Student: The target is the excinuclease ATPase subunit from Gammaproteobacteria.

Target sequence: MKRILTTTLLILLLASPLAQARDTRLELSLQELVDSPQAKEVGIDGSVKFYLAGQSHPAVASRMSEDMANRKTNAANKSDEEACRWVTLGILKAFQDKAKAQGANAVIDMYSYYRQKEFKSPTSYECYAGTFVAGVALKGTYARIGK

Starting minibinder sequence: QEMSEDAFFFFMALAVEAQERGERVSPEELLERAFEQAEQGRIEAVLSPAAQRMQEKFISIFDEIDRNQSGRLSRREMRRMLPRIERMLRELQQ

Tutor: All the structures and binding effects here come from computation, and none from measurement.

Student: Does the p.Gln55Ile variant weaken or strengthen the association of the binder with the target?

Tutor: It is predicted to strengthen it. Gln55, in the binder's third helix, hydrogen-bonds to target Asn74. Isoleucine gives up that bond but rests against both Asn74 and Phe132, so a nonpolar side chain may suit this spot. The pose also shifts: binder Glu5 gains a hydrogen bond to target Tyr114, while binder Asp6 loses one to target Thr131. This variant becomes the parent sequence.

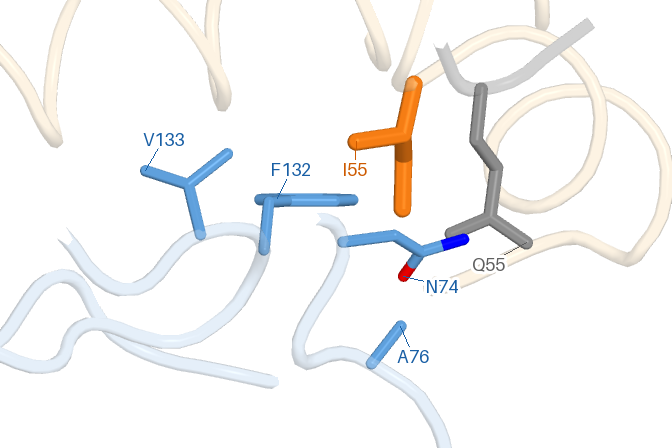
The replacement p.Gln55Ile near target Asn74 and Phe132, with the old side chain gray, the new one orange and target residues blue. Dashes in these pictures mark polar contacts in a single prediction; the text goes by what most predictions agree on, which may be fewer bonds.

Student: Can you tell me whether p.Ala45Tyr damages the interface?

Tutor: Yes, predicted binding suffers. This binder loop position keeps its backbone hydrogen bond with target Ala19, and the new ring reaches target Phe132. The contacts don't explain the decline, but they show that added contact need not help. Ala45 stays.

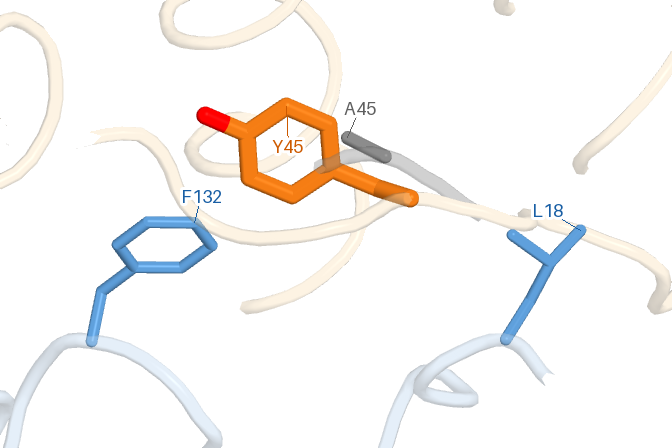
The replacement p.Ala45Tyr beside target Leu18 and Phe132, with the old binder laid onto the new pose.

Student: Which direction does binding move with p.Ile43Glu?

Tutor: Downward, in the prediction. Ile43, in the same binder loop, pairs its backbone with that of target Ala21. With glutamate the pose shifts, the backbone bond goes to target Arg22 instead, and binder Phe10 leaves target Ala19 and Gln20. A charged side chain may disturb how this loop lies along the target. Ile43 stays.

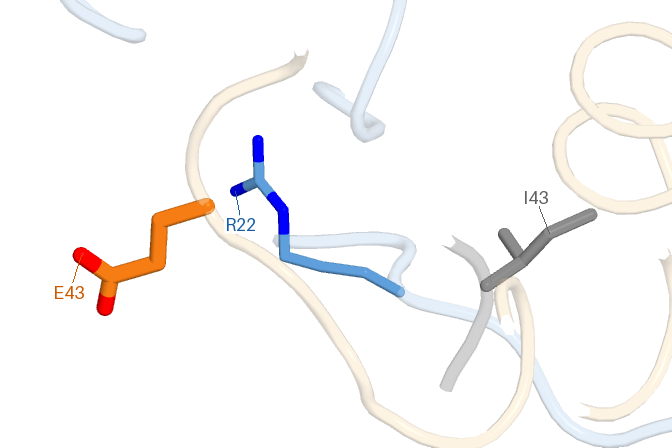
The replacement p.Ile43Glu near target Arg22, with the old binder laid onto the new pose.

Student: Do p.Ile55Leu, p.Ser70Asp and p.Gly71Asn together weaken or strengthen the association?

Tutor: They strengthen it in the model. Leu55 keeps isoleucine's contacts with target Asn74 and Phe132 and adds Val133. In a binder loop, Ser70 and Gly71 only graze the target around Arg115. Now Asp70 lies against target Gln116, while Asn71 hydrogen-bonds to target Asn70 and Lys72 and touches Tyr114. The loop seems to become a real polar contact, though this step cannot divide the credit. All three replacements enter the parent sequence.

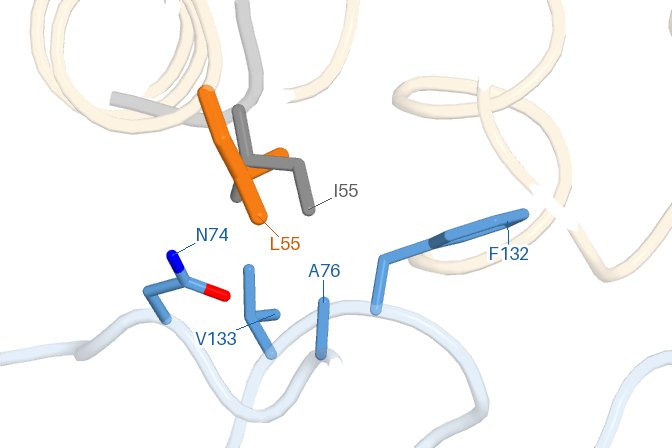
The replacement p.Ile55Leu among target Asn74, Ala76, Phe132 and Val133.

Student: Would combining p.Phe9Val, p.Ile43Ala and p.Ala45Asn damage the interface?

Tutor: Yes, predicted binding suffers badly. In the parent sequence, Phe9 of the first helix covers target Phe132 and Val133, Ile43 touches target Ala21 and Phe132, and the backbones of Ile43 and Ala45 bond to target Ala19 and Pro17. The variant cannot be placed reliably on the target. Shrinking two hydrophobic side chains around Phe132 is a plausible cause, but this step singles out no replacement, and none is kept.

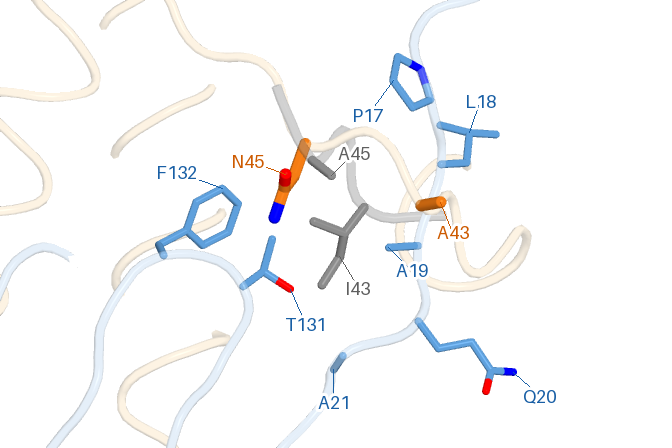
The replacements p.Ala45Asn and p.Ile43Ala near target Pro17, Ala19, Ala21 and Phe132, with the variant laid onto the earlier design's pose.

Student: Which way does binding move with p.Asp6Asn?

Tutor: Sharply downward, by the prediction. Asp6, in the binder's first helix, nestles among target Ala21, Gly130, Thr131 and Phe132, hydrogen-bonding to Thr131 and to the backbones of Arg22 and Thr131. Asparagine retains only the Arg22 bond, the pose shifts, and binder Ile43 and Ala45 lose their backbone pairing. A carboxylate accepts hydrogen bonds on both oxygens, whereas an amide swaps one for a donor, which probably fits this site poorly. Asp6 stays.

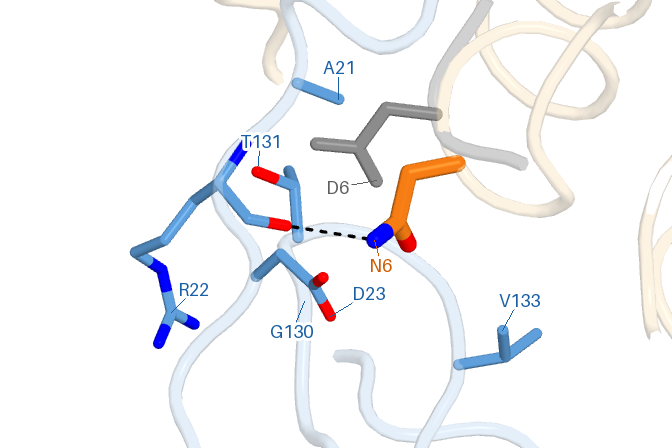
The replacement p.Asp6Asn near target Arg22, Gly130 and Thr131, with the old binder laid onto the new pose.

Student: Does p.Arg72Leu weaken or strengthen the association?

Tutor: It is expected to weaken it greatly. Binder Arg72, in a loop, only brushes target Arg115, and leucine sits more closely against it. Elsewhere, binder Asp6 loses its bond to target Arg22, and binder Ala45 and Val46 leave target Pro17. The local contact doesn't explain this; perhaps arginine supports the shape of its own loop. Arg72 stays.

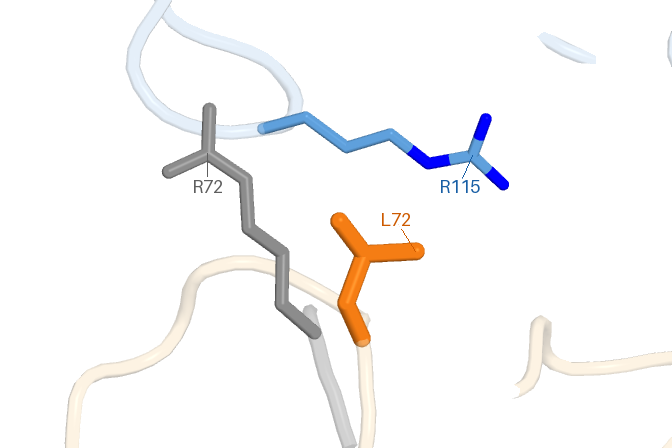
The replacement p.Arg72Leu beside target Arg115, with the old binder laid onto the new pose.

Student: Could you say whether p.Arg42Val harms the interface?

Tutor: Yes, modelled binding suffers severely. Arginine and valine both touch target Leu18 from this binder loop, so the contacts leave the loss unexplained. A short side chain that branches near the backbone may suit the loop less well than a long, flexible one. Arg42 stays.

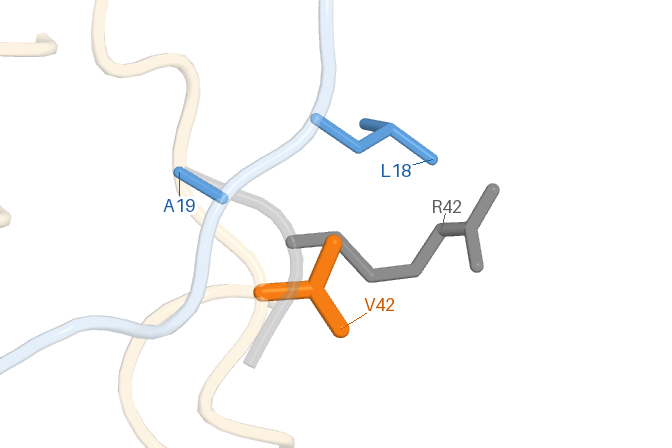
The replacement p.Arg42Val near target Leu18 and Ala19, with the old binder laid onto the new pose.

Student: Where does binding go with p.Phe9Val alone?

Tutor: Far downward, in the prediction. Valine still reaches target Phe132 and Val133, but the pose shifts. Binder Glu5 turns from target Tyr114 and Arg115 to Lys72, and binder Asp6 loses its bond to target Arg22. The larger ring probably holds the helix where those neighbours can make their bonds. This replacement could by itself account for much of the earlier triple variant's loss. Phe9 stays.

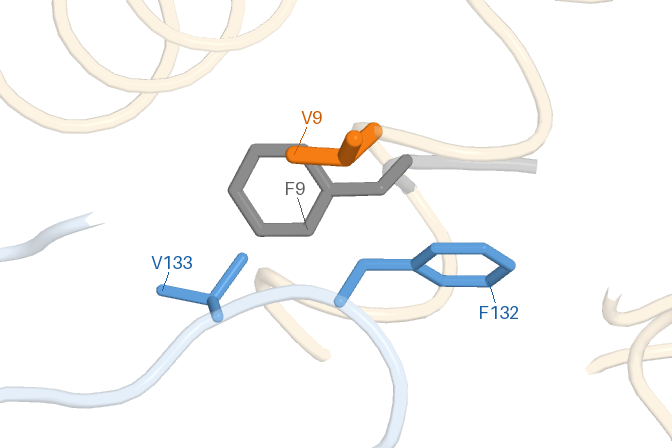
The replacement p.Phe9Val against target Phe132 and Val133, with the old binder laid onto the new pose.

Student: Does p.Met81Asn weaken or strengthen the association?

Tutor: It strengthens it, according to the model. Position 81 is in the binder's fourth helix, and neither residue makes lasting contact with the target. Any benefit is presumably indirect, perhaps through the binder's own fold. Asn81 joins the parent sequence.

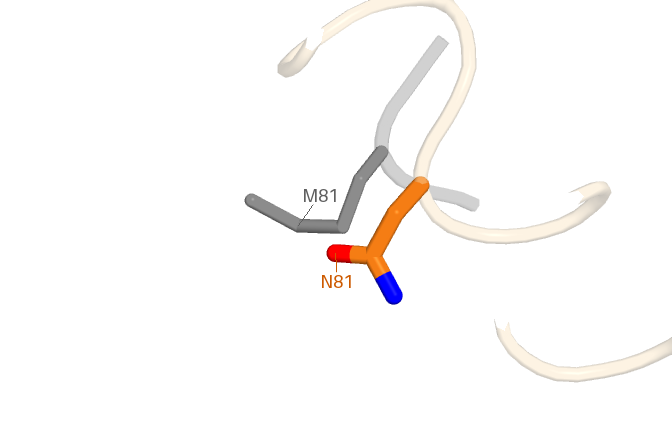
The replacement p.Met81Asn, with no target residue near enough to be drawn.

Student: Would p.Leu55Ile damage the interface of this parent sequence?

Tutor: Yes, predicted binding suffers heavily. Here Leu55 touches target Asn74, and isoleucine touches Phe132 as well. However, binder Ile43 loses Phe132 and its backbone bond to target Ala19, and binder Arg42 leaves target Leu18. Isoleucine outranks glutamine in the first step, but its branching may fit less well than leucine's. That suggests leucine contributes to the gain seen when it arrives with Asp70 and Asn71. Leu55 stays.

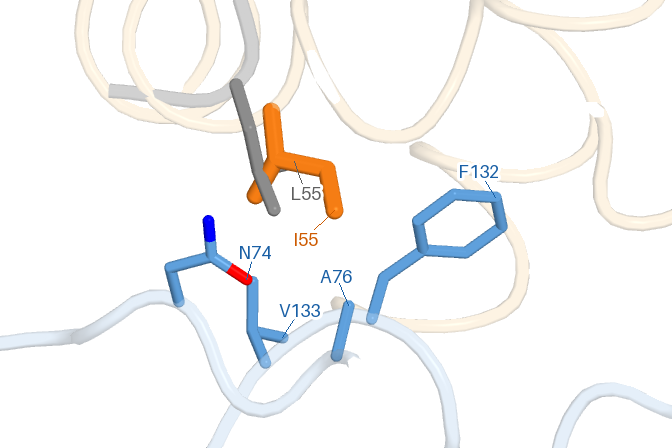
The replacement p.Leu55Ile among target Asn74, Phe132 and Val133.

Student: Which direction does binding move with p.Arg42Trp, p.Glu44Phe and p.Asp63Trp together?

Tutor: Downward, as modelled. Trp42 extends arginine's contact with target Leu18 to Ala19 and Gln20. Phe44 reaches target Ser16, where glutamate only skims Pro17, Leu18 and Phe132. In the binder's third helix, Trp63 lies along target Asn70, Arg71 and Lys72 but forfeits aspartate's salt bridge with Lys72. The added aromatic surface may not repay that lost charge pair, though the effects can't be separated. None is kept.

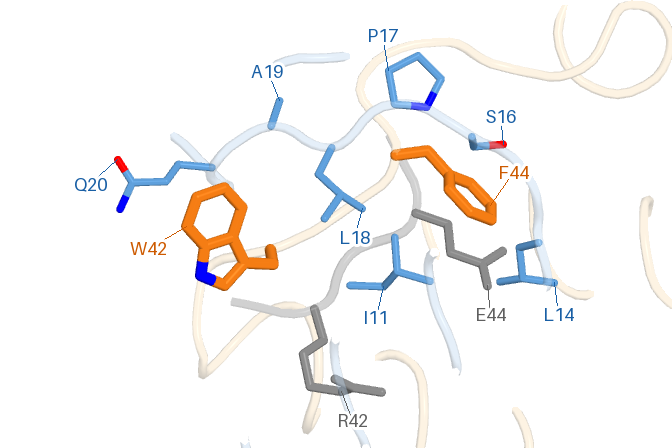
The replacements p.Arg42Trp and p.Glu44Phe along target Ser16, Leu18, Ala19 and Gln20.

Student: Does p.Glu5Ala weaken or strengthen the association?

Tutor: The prediction is a large weakening. Glu5, in the binder's first helix, hydrogen-bonds to target Tyr114 and forms a salt bridge with Arg115. Alanine can do neither and merely touches target Lys72. The pose shifts, and binder Asp6 loses its contact with target Ala21 and a bond to Thr131. The acid likely helps anchor the helix. Glu5 stays.

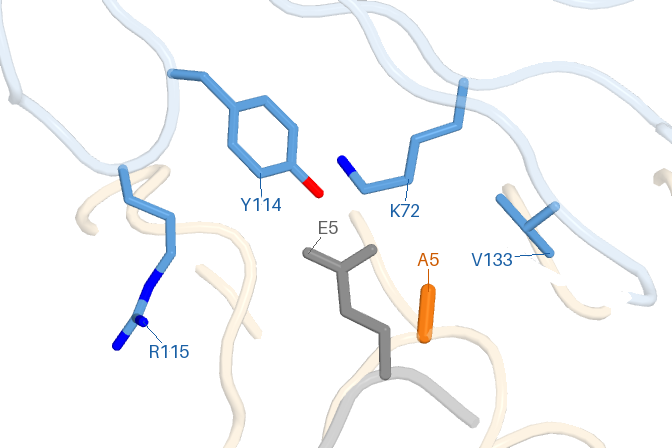
The replacement p.Glu5Ala near target Lys72, Tyr114 and Arg115.

Student: Can you tell me whether p.Phe9Leu, p.Val46Ala and p.Gln69Asn together damage the interface?

Tutor: Yes, expected binding suffers greatly. In the parent sequence, Phe9 meets target Phe132 and Val133, while in the binder's loops Val46 meets target Pro17 and Gln69 meets target Met68 and Asn70. With all three shortened, no trustworthy pose emerges. Losing the ring at position 9 fits the valine result, but the others may share the blame. None is kept.

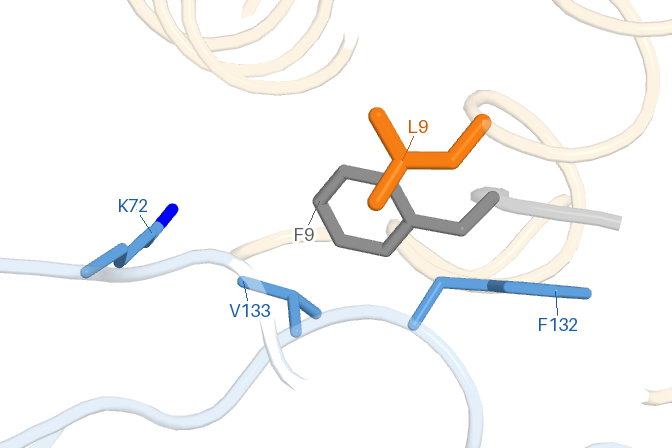
The replacement p.Phe9Leu near target Lys72, Phe132 and Val133.

Student: Which way does binding move with p.Asp6Asn, now that Asn81 is present?

Tutor: Steeply downward, in the model. Aspartate's bonds to target Arg22 and Thr131 disappear, and asparagine instead touches target Gly130 and bonds to the Phe132 backbone. The pose shifts, and binder Ile43 lets go of target Ala19 and Phe132. Similar size again seems no substitute for the carboxylate. Asp6 stays.

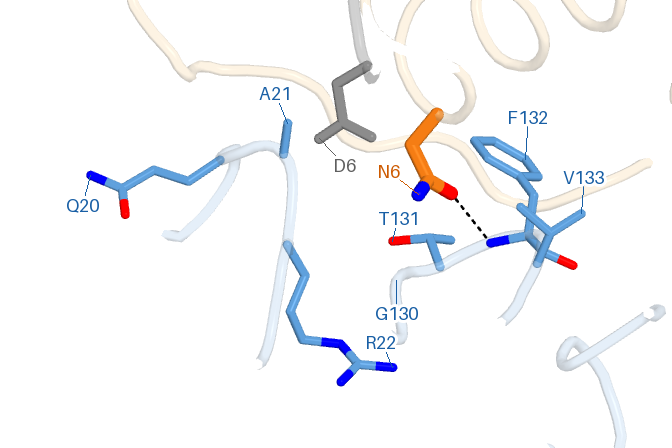
The replacement p.Asp6Asn near target Arg22, Gly130, Thr131 and Phe132.

Student: And does p.Arg72Leu weaken or strengthen the association in this background?

Tutor: It is predicted to weaken it greatly. Both side chains lie against target Arg115, but with leucine, binder Arg42 loses target Leu18 and binder Ile43 loses target Phe132. As before, contacts slip far from the replacement, hinting at an indirect effect. Arg72 stays.

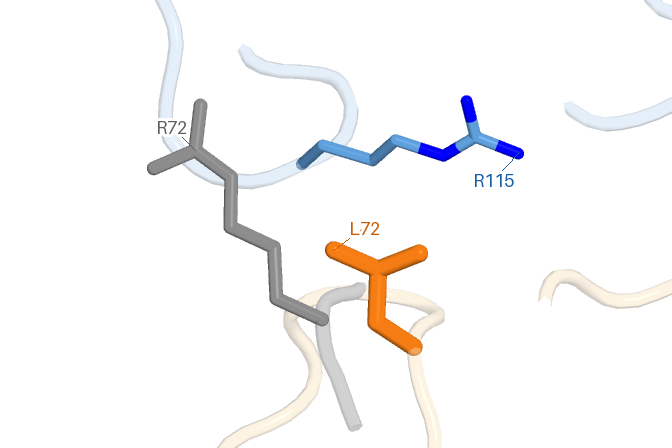
The replacement p.Arg72Leu next to target Arg115.

Student: Would p.Phe9Val damage the interface here?

Tutor: Yes, computed binding suffers badly. Valine keeps contact with target Phe132 and Val133, yet the pose shifts and binder Asp6 loses bonds to target Arg22 and Thr131. This supports the inference that the ring's bulk positions the helix. Phe9 stays.

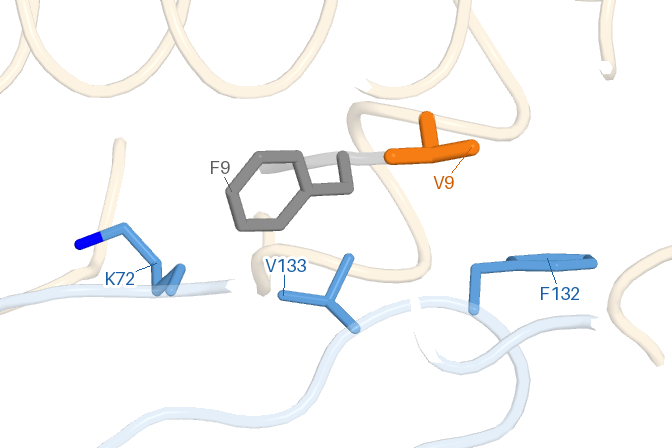
The replacement p.Phe9Val near target Lys72, Phe132 and Val133.

Student: Which design is best overall?

Tutor: The one carrying p.Gln55Leu, p.Ser70Asp, p.Gly71Asn and p.Met81Asn. It is predicted to bind far better than the starting design, with a confidently modelled interface.

Its sequence is: QEMSEDAFFFFMALAVEAQERGERVSPEELLERAFEQAEQGRIEAVLSPAAQRMLEKFISIFDEIDRNQDNRLSRREMRRNLPRIERMLRELQQ

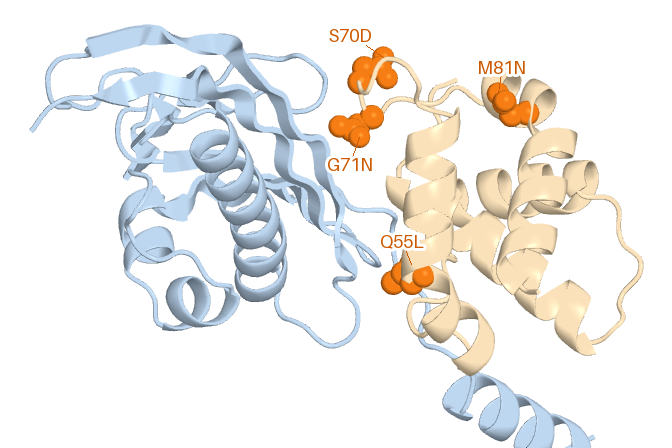
The whole final complex, with the target pale blue, the binder pale orange and side chains that differ from the start as orange spheres.

Student: So what does this target want from a binder?

Tutor: The predictions favor a first helix with glutamate at 5 for target Tyr114 and Arg115, aspartate at 6 for the Arg22 backbone and Thr131, and phenylalanine at 9 for Phe132 and Val133. They favor a loop that pairs its backbone with target Pro17 and Ala19, keeping Arg42, a hydrophobic Ile43 and a small Ala45. Leucine is preferred at 55, beside target Asn74, and arginine at 72, beside target Arg115. Asn81 helps without touching the target. With less certainty, since they change only in groups, the predictions favor binder Asp63 opposite target Lys72, and polar binder Asp70 and Asn71 toward target Gln116, Asn70 and Lys72.

They argue against neutralizing the acids at 5 and 6, shrinking Phe9, putting glutamate at 43, using valine at 42 or leucine at 72, and adding aromatic bulk simply to touch more of the target.